# Shaping a minibinder for a bacterial cytoplasmic protein

The target is a cytoplasmic protein from Gammaproteobacteria.

Target sequence: MSTQGTYGDPKLMYKLANYRMPFGKHSNALLIDLPVAYLDWFSKKGFPSSELGELMRIVHETKADGMEHWLDRVRNPVSQV

Starting minibinder: MTIEEIVDEIAKKLKVEMTPDDDAKEFADPYFGGKGKEGFKNTLKWVLREVNVKLSEEEIEKILPEVMREFARRLKEEGKPKLAEIVLEMLR

Structure prediction before any mutation:
């Protein structure tokens, strides 16, 4: 996967801006707002195999990499520089 | 789709086989949220959507107790009585 395939992909940013958790303790929260501990649990047990799981893995990696500024840009694309 | 087939899909999507029963409470929170029957219903709705089965809210409410009981029965057969009891308590 290219570097543009993760942080430089506008389709991914647009998708994550609106993607909400469909079930569980944090149902209806944006995936990008899920607590790290919640994502950690899935990373150890296995993310779902669908698009949901793919996006959860990306959010988990982003938070683990300390890329909170990229998540802020996903939340507030108008305020990006 | 039968109740058994729906339960099969739930077990597959939630990766139940990979979860030791000693972790039952840790498993239940991420998937059901401690919201009782409503929490299980949300997971059921997601699973049905993933397999492209369209049921009305009324139909989902009708089958929900049967799905939960069959899921609990399957869990007991698979040596997961703690998780089964959590599911049955959510039904009440």
């Amino acid at each position: 996967m290219s570097t543009q395939g993760t942080y430089g992909d506008p389709k991914l940013m647009y998708k994550l801006a609106n993607y909400r958790m469909p079930f569980g303790k944090h149902s209806n929260a944006l995936l990008i707002d899920l607590p790290v501990a919640y994502l950690d649990w899935f990373s150890k047990k296995g993310f779902p195999s669908s698009e949901l799981g793919e996006l959860m893995r990306i959010v988990h990696e982003t938070k683990a990499d300390g890329m909170e500024h990229w998540l802020d840009r996903v939340r507030n694309p108008v305020s990006q520089v | 789709m039968t109740i058994e087939e729906i339960v099969d899909e739930i077990a597959k999507k939630l990766k139940v086989e990979m979860t030791p029963d000693d972790d039952a409470k840790e498993f239940a929170d991420p998937y059901f949220g401690g919201k009782g029957k409503e929490g299980f219903k949300n997971t059921l709705k997601w699973v049905l959507r993933e397999v492209n089965v369209k049921l009305s809210e009324e139909e989902i409410e009708k089958i929900l107790p049967e799905v939960m009981r069959e899921f609990a029965r399957r869990l007991k057969e698979e040596g997961k009585p703690k998780l089964a009891e959590i599911v049955l308590e959510m039904l009440r």

Every structure and binding outcome here is a computational prediction, with nothing measured at the bench.

## The binder's helices and a connecting loop

Problem: Step 1 is N42Q, in the binder's helix 3, where Asn42 rests against target Phe23. Is it an upgrade over the starting design?

Solution: No, it is predicted to be a sideways move. Gln42 keeps the same contact, as suits a similar amide, and binder Lys35 gains a hydrogen bond to the backbone of target Gly24. The starting design remains the parent, the best design so far, on which the next step builds.

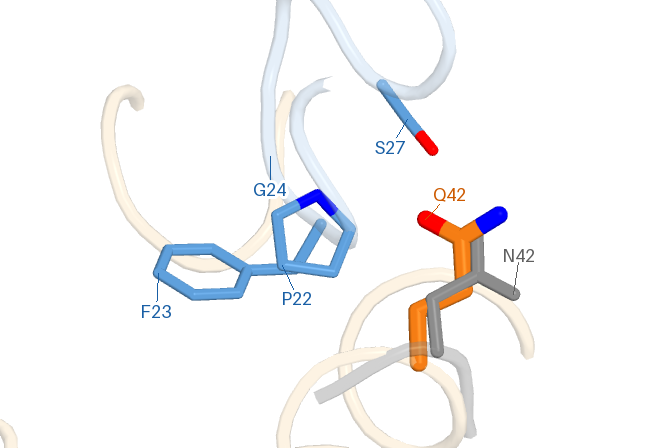
N42Q near target Phe23 and Gly24, with the old side chain gray, the new one orange and target residues blue. Throughout, dashed lines are the polar contacts of just the one model drawn; only those that persist from model to model count as bonds in the text.

Problem: Step 2 combines K15L, E26K and F32M. Binder Lys15, in a loop, hydrogen-bonds to the backbone of target Phe47, while Glu26 and Phe32 in helix 2 graze target Trp41 and Gly24, respectively. Does this variant bind better or worse?

Solution: Predicted binding is far worse, so the parent stays. No reliable bound arrangement emerges, leaving no contacts to show which substitution is responsible.

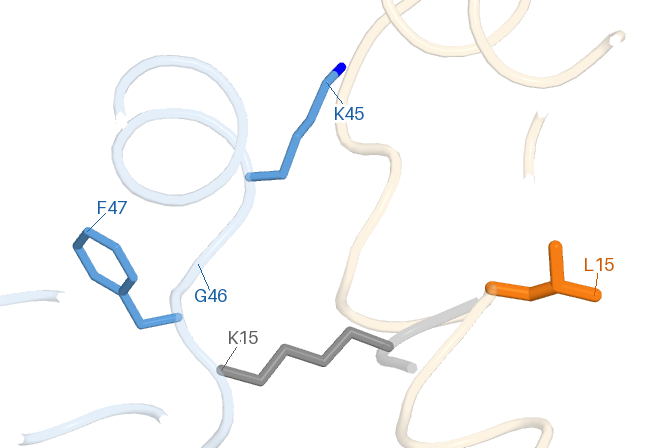
K15L near target Lys45, Gly46 and Phe47, with the variant laid onto the parent's pose.

Problem: Step 3 is Y31I, in helix 2. Binder Tyr31 lies against target Phe23, Trp41 and Phe42 and shares a backbone hydrogen bond with target Gly24. Is the variant a poorer binder?

Solution: No, it is predicted to bind better and becomes the parent. Ile31 keeps those contacts. Binder Lys13 gains packing and a backbone hydrogen bond with target Ser49, and binder Leu14 reaches target Phe23, though binder Pro30 leaves target Phe42. A smaller hydrophobic side chain may let the binder settle more snugly against this aromatic patch.

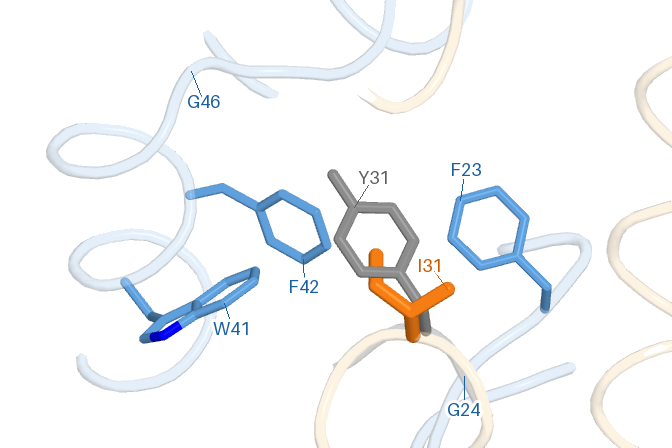
Y31I among target Phe23, Gly24, Trp41 and Phe42.

Problem: Step 4 is K13I, replacing the helix 1 lysine that now meets target Ser49. Is this a favourable change?

Solution: No, the prediction is unfavourable, and Lys13 stays. Ile13 only skims target Pro48 and Ser49, without the backbone bond. Binder Trp46 gains contact with target Ser50, but binder Glu50 loses its hydrogen bond there, and binder Ile31 leaves target Phe23. Branched isoleucine may fit poorly beside this polar loop.

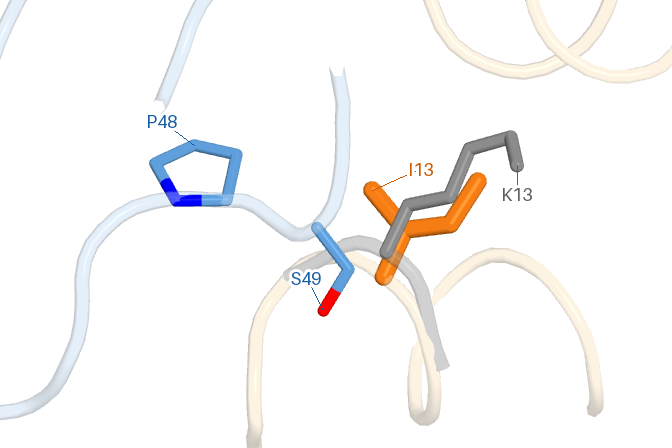
K13I beside target Pro48 and Ser49.

Problem: Step 5 is P30N, in helix 2. Binder Pro30 sits against target Tyr38 and Trp41, its backbone hydrogen-bonded to that tyrosine. Would I regret ordering it?

Solution: No, predicted binding improves greatly, and P30N joins the parent. Asn30 keeps these contacts and adds a hydrogen bond to target Lys25. Binder Glu26 now lies against target Trp41 and bonds to it through its side chain instead of its backbone. The new amide probably helps by offering the lysine a partner that proline cannot.

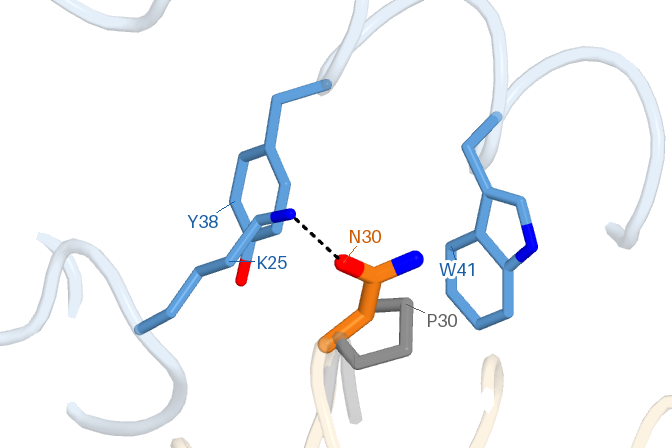
P30N with target Lys25, Tyr38 and Trp41.

## Helix 2 and the surrounding scaffold

Problem: Step 6 combines K12D, F27Y and N30D. Binder Lys12, in helix 1, grazes target Ser49, and Phe27, in helix 2, leans on target Trp41 and Lys45. Binder Asn30 holds the contacts just described. Is this an upgrade?

Solution: No, it is a large predicted downgrade and is dropped. Asp12 remains peripheral, Tyr27 loses target Lys45, and Asp30 forms a salt bridge with target Lys25 and a hydrogen bond to target Trp41. These contacts do not explain so large a fall. Partly burying a charge might be costly, but no substitution is tested alone.

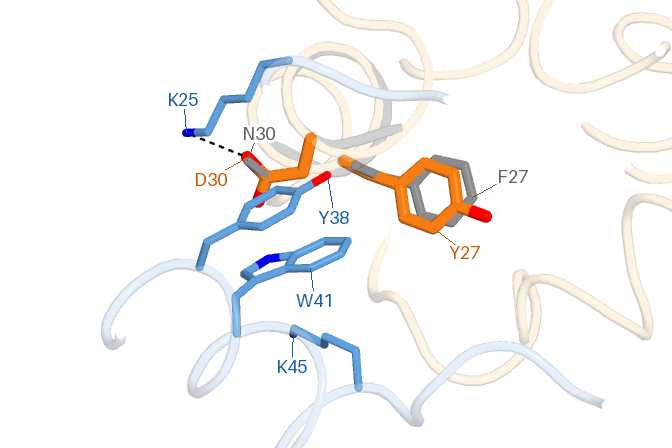
N30D and F27Y with target Lys25, Tyr38, Trp41 and Lys45.

Problem: Step 7 brings F27L, F32L and E50D. Binder Phe27 contacts target Trp41 and Lys45, binder Phe32 brushes target Gly24, and Glu50, in helix 3, hydrogen-bonds to target Ser50. Is binding better or worse?

Solution: Worse; predicted binding drops, and the parent stands. Leu27 loses target Lys45, while Leu32 and Asp50 keep their predecessors' contacts. The backbone bond from binder Ile31 to target Gly24 gives way to one from binder Asp29 to target Lys25. The smaller side chains may together loosen the fit.

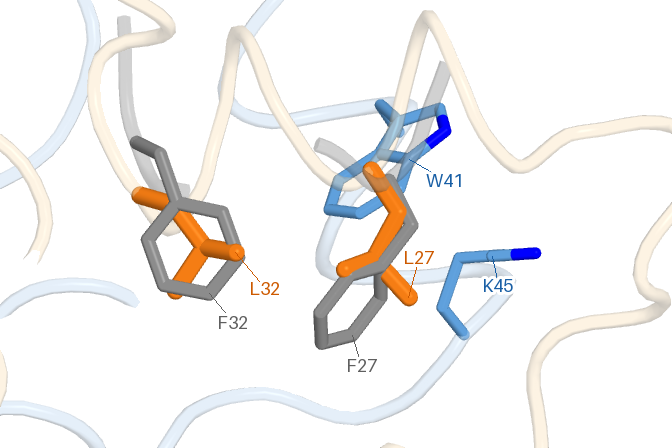
F27L and F32L, shown with target Trp41 and Lys45.

Problem: Step 8 is K62E, in helix 4, where binder Lys62 has no lasting contact with the target. Is the variant a poorer binder?

Solution: No, it is predicted to be equivalent and is not kept. Glu62 also stays clear of the target, which probably explains why reversing the charge matters little. Binder Glu26 loses its hydrogen bond to target Trp41 at no apparent cost.

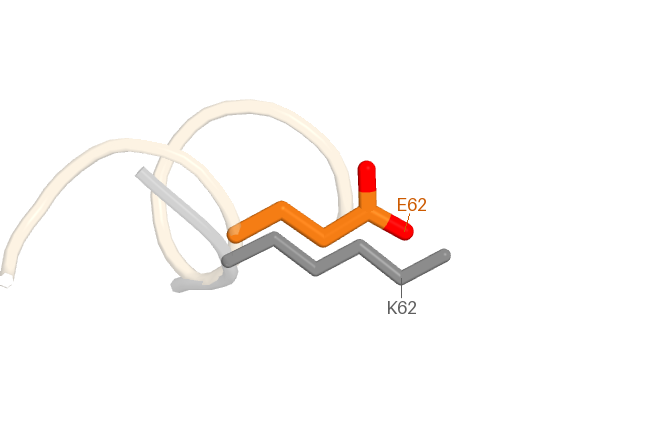
K62E, with no target residue close enough to draw.

Problem: Step 9 combines K12M, I31K and E50N. Binder Lys12 skims target Ser49, binder Ile31 covers the aromatic patch, and binder Glu50 bonds to target Ser50. Is the combination favourable?

Solution: No, it is computed to be unfavourable and is set aside. Met12 and Asn50 preserve the earlier contacts. Lys31 still meets the aromatic rings but loses the backbone bond to target Gly24. A charge on this oily surface is a plausible cause, though its effect is not isolated.

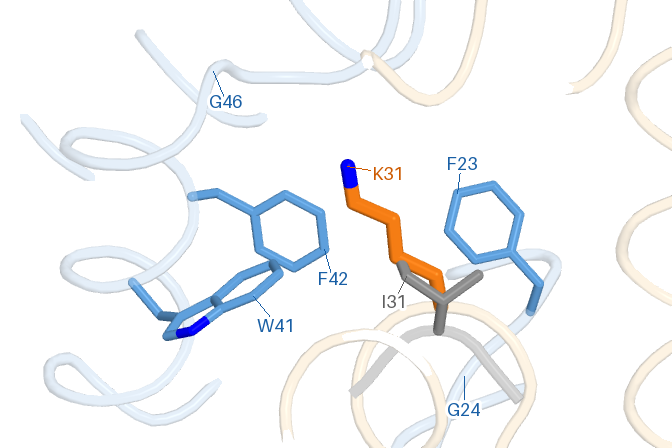
I31K among target Phe23, Gly24, Trp41 and Phe42.

Problem: Step 10 makes N30I, K35Y and W46F. Binder Asn30 bonds to target Lys25 and Tyr38, and binder Lys35, in a loop, brushes target Gly24 and Ser27. Trp46, in helix 3, nestles against target Pro22, Phe23, Pro48 and Leu52. Would I regret ordering this one?

Solution: Probably; modelled binding gets far worse, so the parent stays. Ile30 gains target Phe42 but cannot bond to the lysine, Tyr35 makes no lasting contact, and Phe46 misses target Pro48. Binder Lys13 and Lys15 also lose their bonds to that target loop. The missing amide and the smaller ring may both contribute.

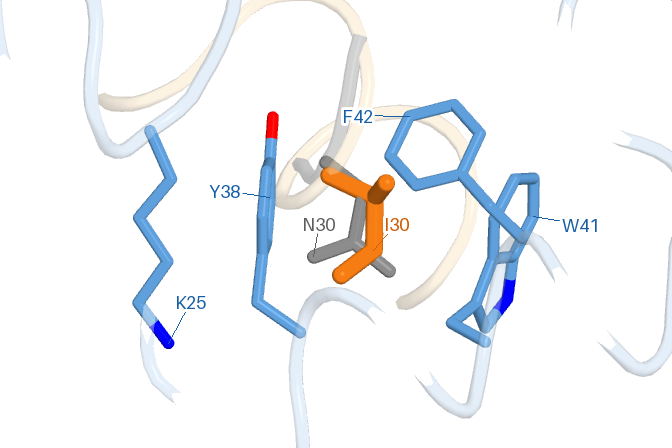
N30I with target Lys25, Tyr38, Trp41 and Phe42.

## The loops and the rim of the interface

Problem: Step 11 is G33D. Binder Gly33, in the loop after helix 2, lightly touches target Gly24 and Lys25. Is it an upgrade?

Solution: No, it is a predicted downgrade, and Gly33 stays. Asp33 presses against both residues without forming a salt bridge, and binder Leu14 gains target Pro48. The loop may need backbone angles that come easily only to glycine.

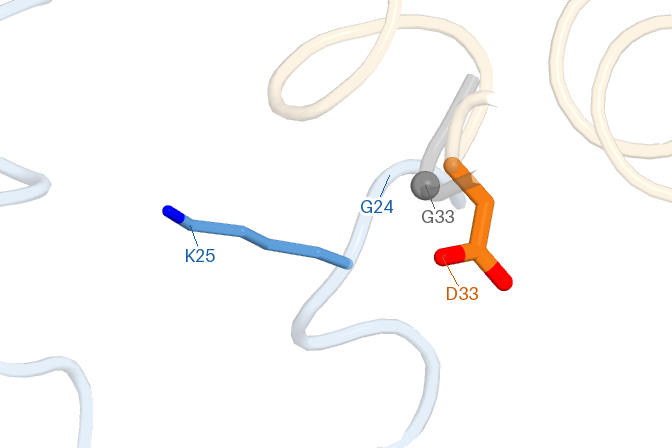
G33D beside target Gly24 and Lys25.

Problem: Step 12 combines L14P, E26R and E50F. Binder Leu14, in helix 1, touches target Phe23 and bonds through its backbone to target Lys45. Binder Glu26 and Glu50 hydrogen-bond to target Trp41 and Ser50, respectively. Does the variant bind better or worse?

Solution: Far worse in the prediction, and it is discarded. The model finds no dependable placement on the target. Proline could disrupt helix 1, but any of the three substitutions might be responsible.

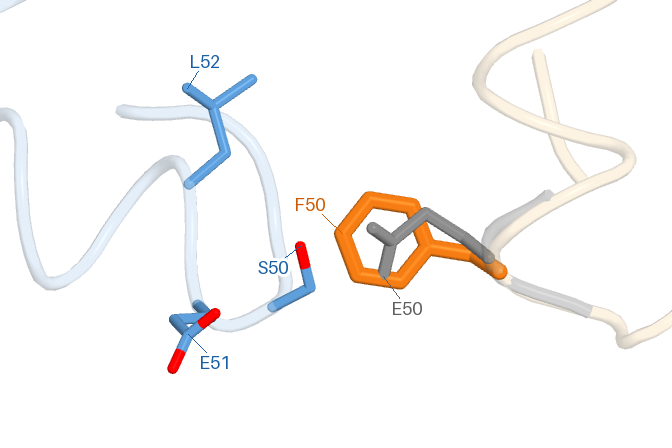
E50F near target Ser50, Glu51 and Leu52, with the variant laid onto the parent's pose.

Problem: Step 13 is M18N, in a binder loop where Met18 just reaches target Lys45. Is this a poorer binder?

Solution: No, it is expected to bind about equally, and the parent is retained. Asn18 hydrogen-bonds to that lysine's backbone, while binder Glu50 loses its bond to target Ser50. The two changes may offset each other.

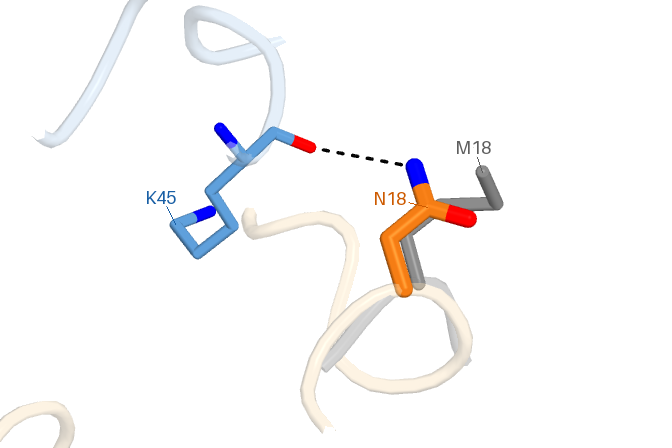
M18N beside target Lys45.

Problem: Step 14 brings D23E, F27Q and K62E. Binder Asp23, in a loop, and Lys62 make no lasting target contact, while binder Phe27 lies against target Trp41 and Lys45. Is this set favourable?

Solution: Yes, the prediction is favourable, and all three enter the parent. Glu23 forms a salt bridge with target Lys45, and binder Met18 and Thr19 close in on that lysine. Gln27 keeps only target Trp41, and Glu62 stays remote.

Binder Asp29 gains a backbone bond to target Lys25, though binder Ile31 lets go of target Phe23 and Gly24, and binder Glu26 loses its hydrogen bond. Since K62E alone is neutral, the gain probably comes from D23E, F27Q or both, perhaps through glutamate's longer reach.

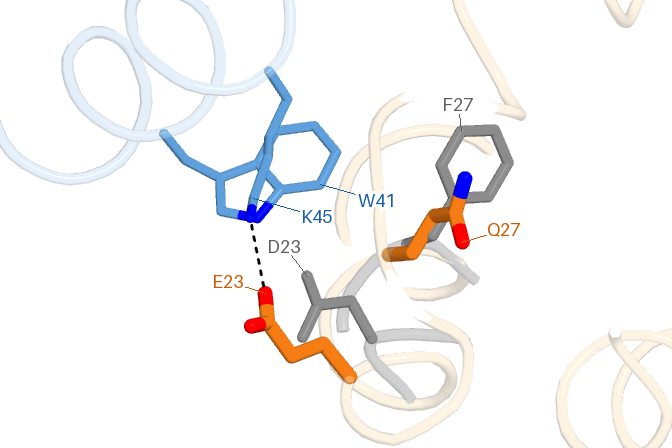
F27Q and D23E with target Trp41 and Lys45.

Problem: Step 15 is K12Y, in helix 1, where binder Lys12 grazes target Ser49. Would I regret ordering it?

Solution: Not really; predicted binding is about the same, and the parent stays. Tyr12 makes the same glancing contact, so its ring seems to find little to engage.

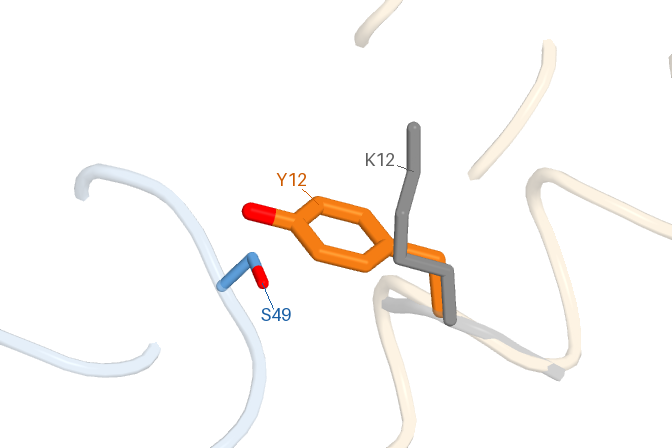
K12Y beside target Ser49.

Problem: Step 16 is P20S, in a binder loop where Pro20 brushes target Lys45. Is it an upgrade?

Solution: No, it is a sideways move in the model and is not carried forward. Ser20 makes no lasting target contact, suggesting that the proline's light touch contributes little.

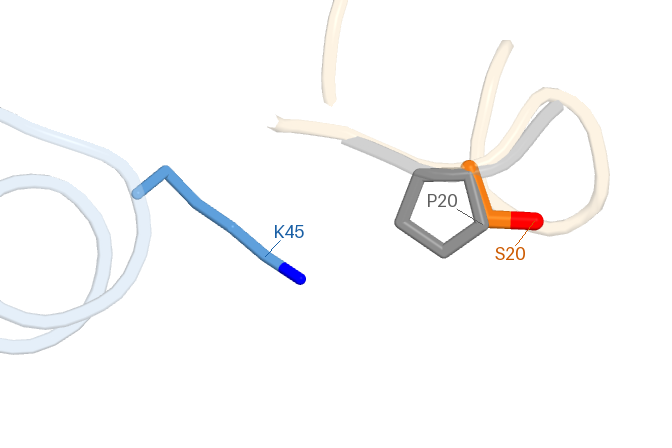
P20S near target Lys45.

## The interface as a whole

The best design comes from step 14 and carries D23E, F27Q, P30N, Y31I and K62E. It is predicted to bind far better than the starting design, with a confidently modelled interface.

Final sequence: MTIEEIVDEIAKKLKVEMTPDDEAKEQADNIFGGKGKEGFKNTLKWVLREVNVKLSEEEIEEILPEVMREFARRLKEEGKPKLAEIVLEMLR

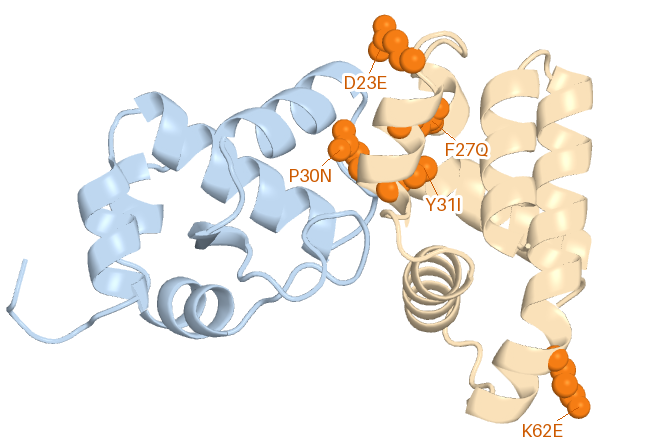
The final complex, with the target pale blue, the binder pale orange and side chains that differ from the start as orange spheres.

The predictions favour a hydrophobic centre with well-placed polar partners around it. The clearest evidence supports a compact hydrophobic isoleucine at binder position 31, against target Trp41 and Phe42, and a neutral asparagine at 30, bonding to target Lys25. Combined substitutions more tentatively support a large aromatic at 46, spanning target Phe23 and Pro48, and glutamate at 23, reaching target Lys45, alongside glutamine at 27.

They also favour keeping binder Lys13, Leu14 and Lys15 beside the target loop that carries Phe47 and Ser49. Binder positions 12, 18, 20 and 62 tolerate the single substitutions tried. Avoid isoleucine at 13 and aspartate in place of Gly33, and be wary of charges at 30 or 31 and proline at 14, which appear only in combinations predicted to bind worse.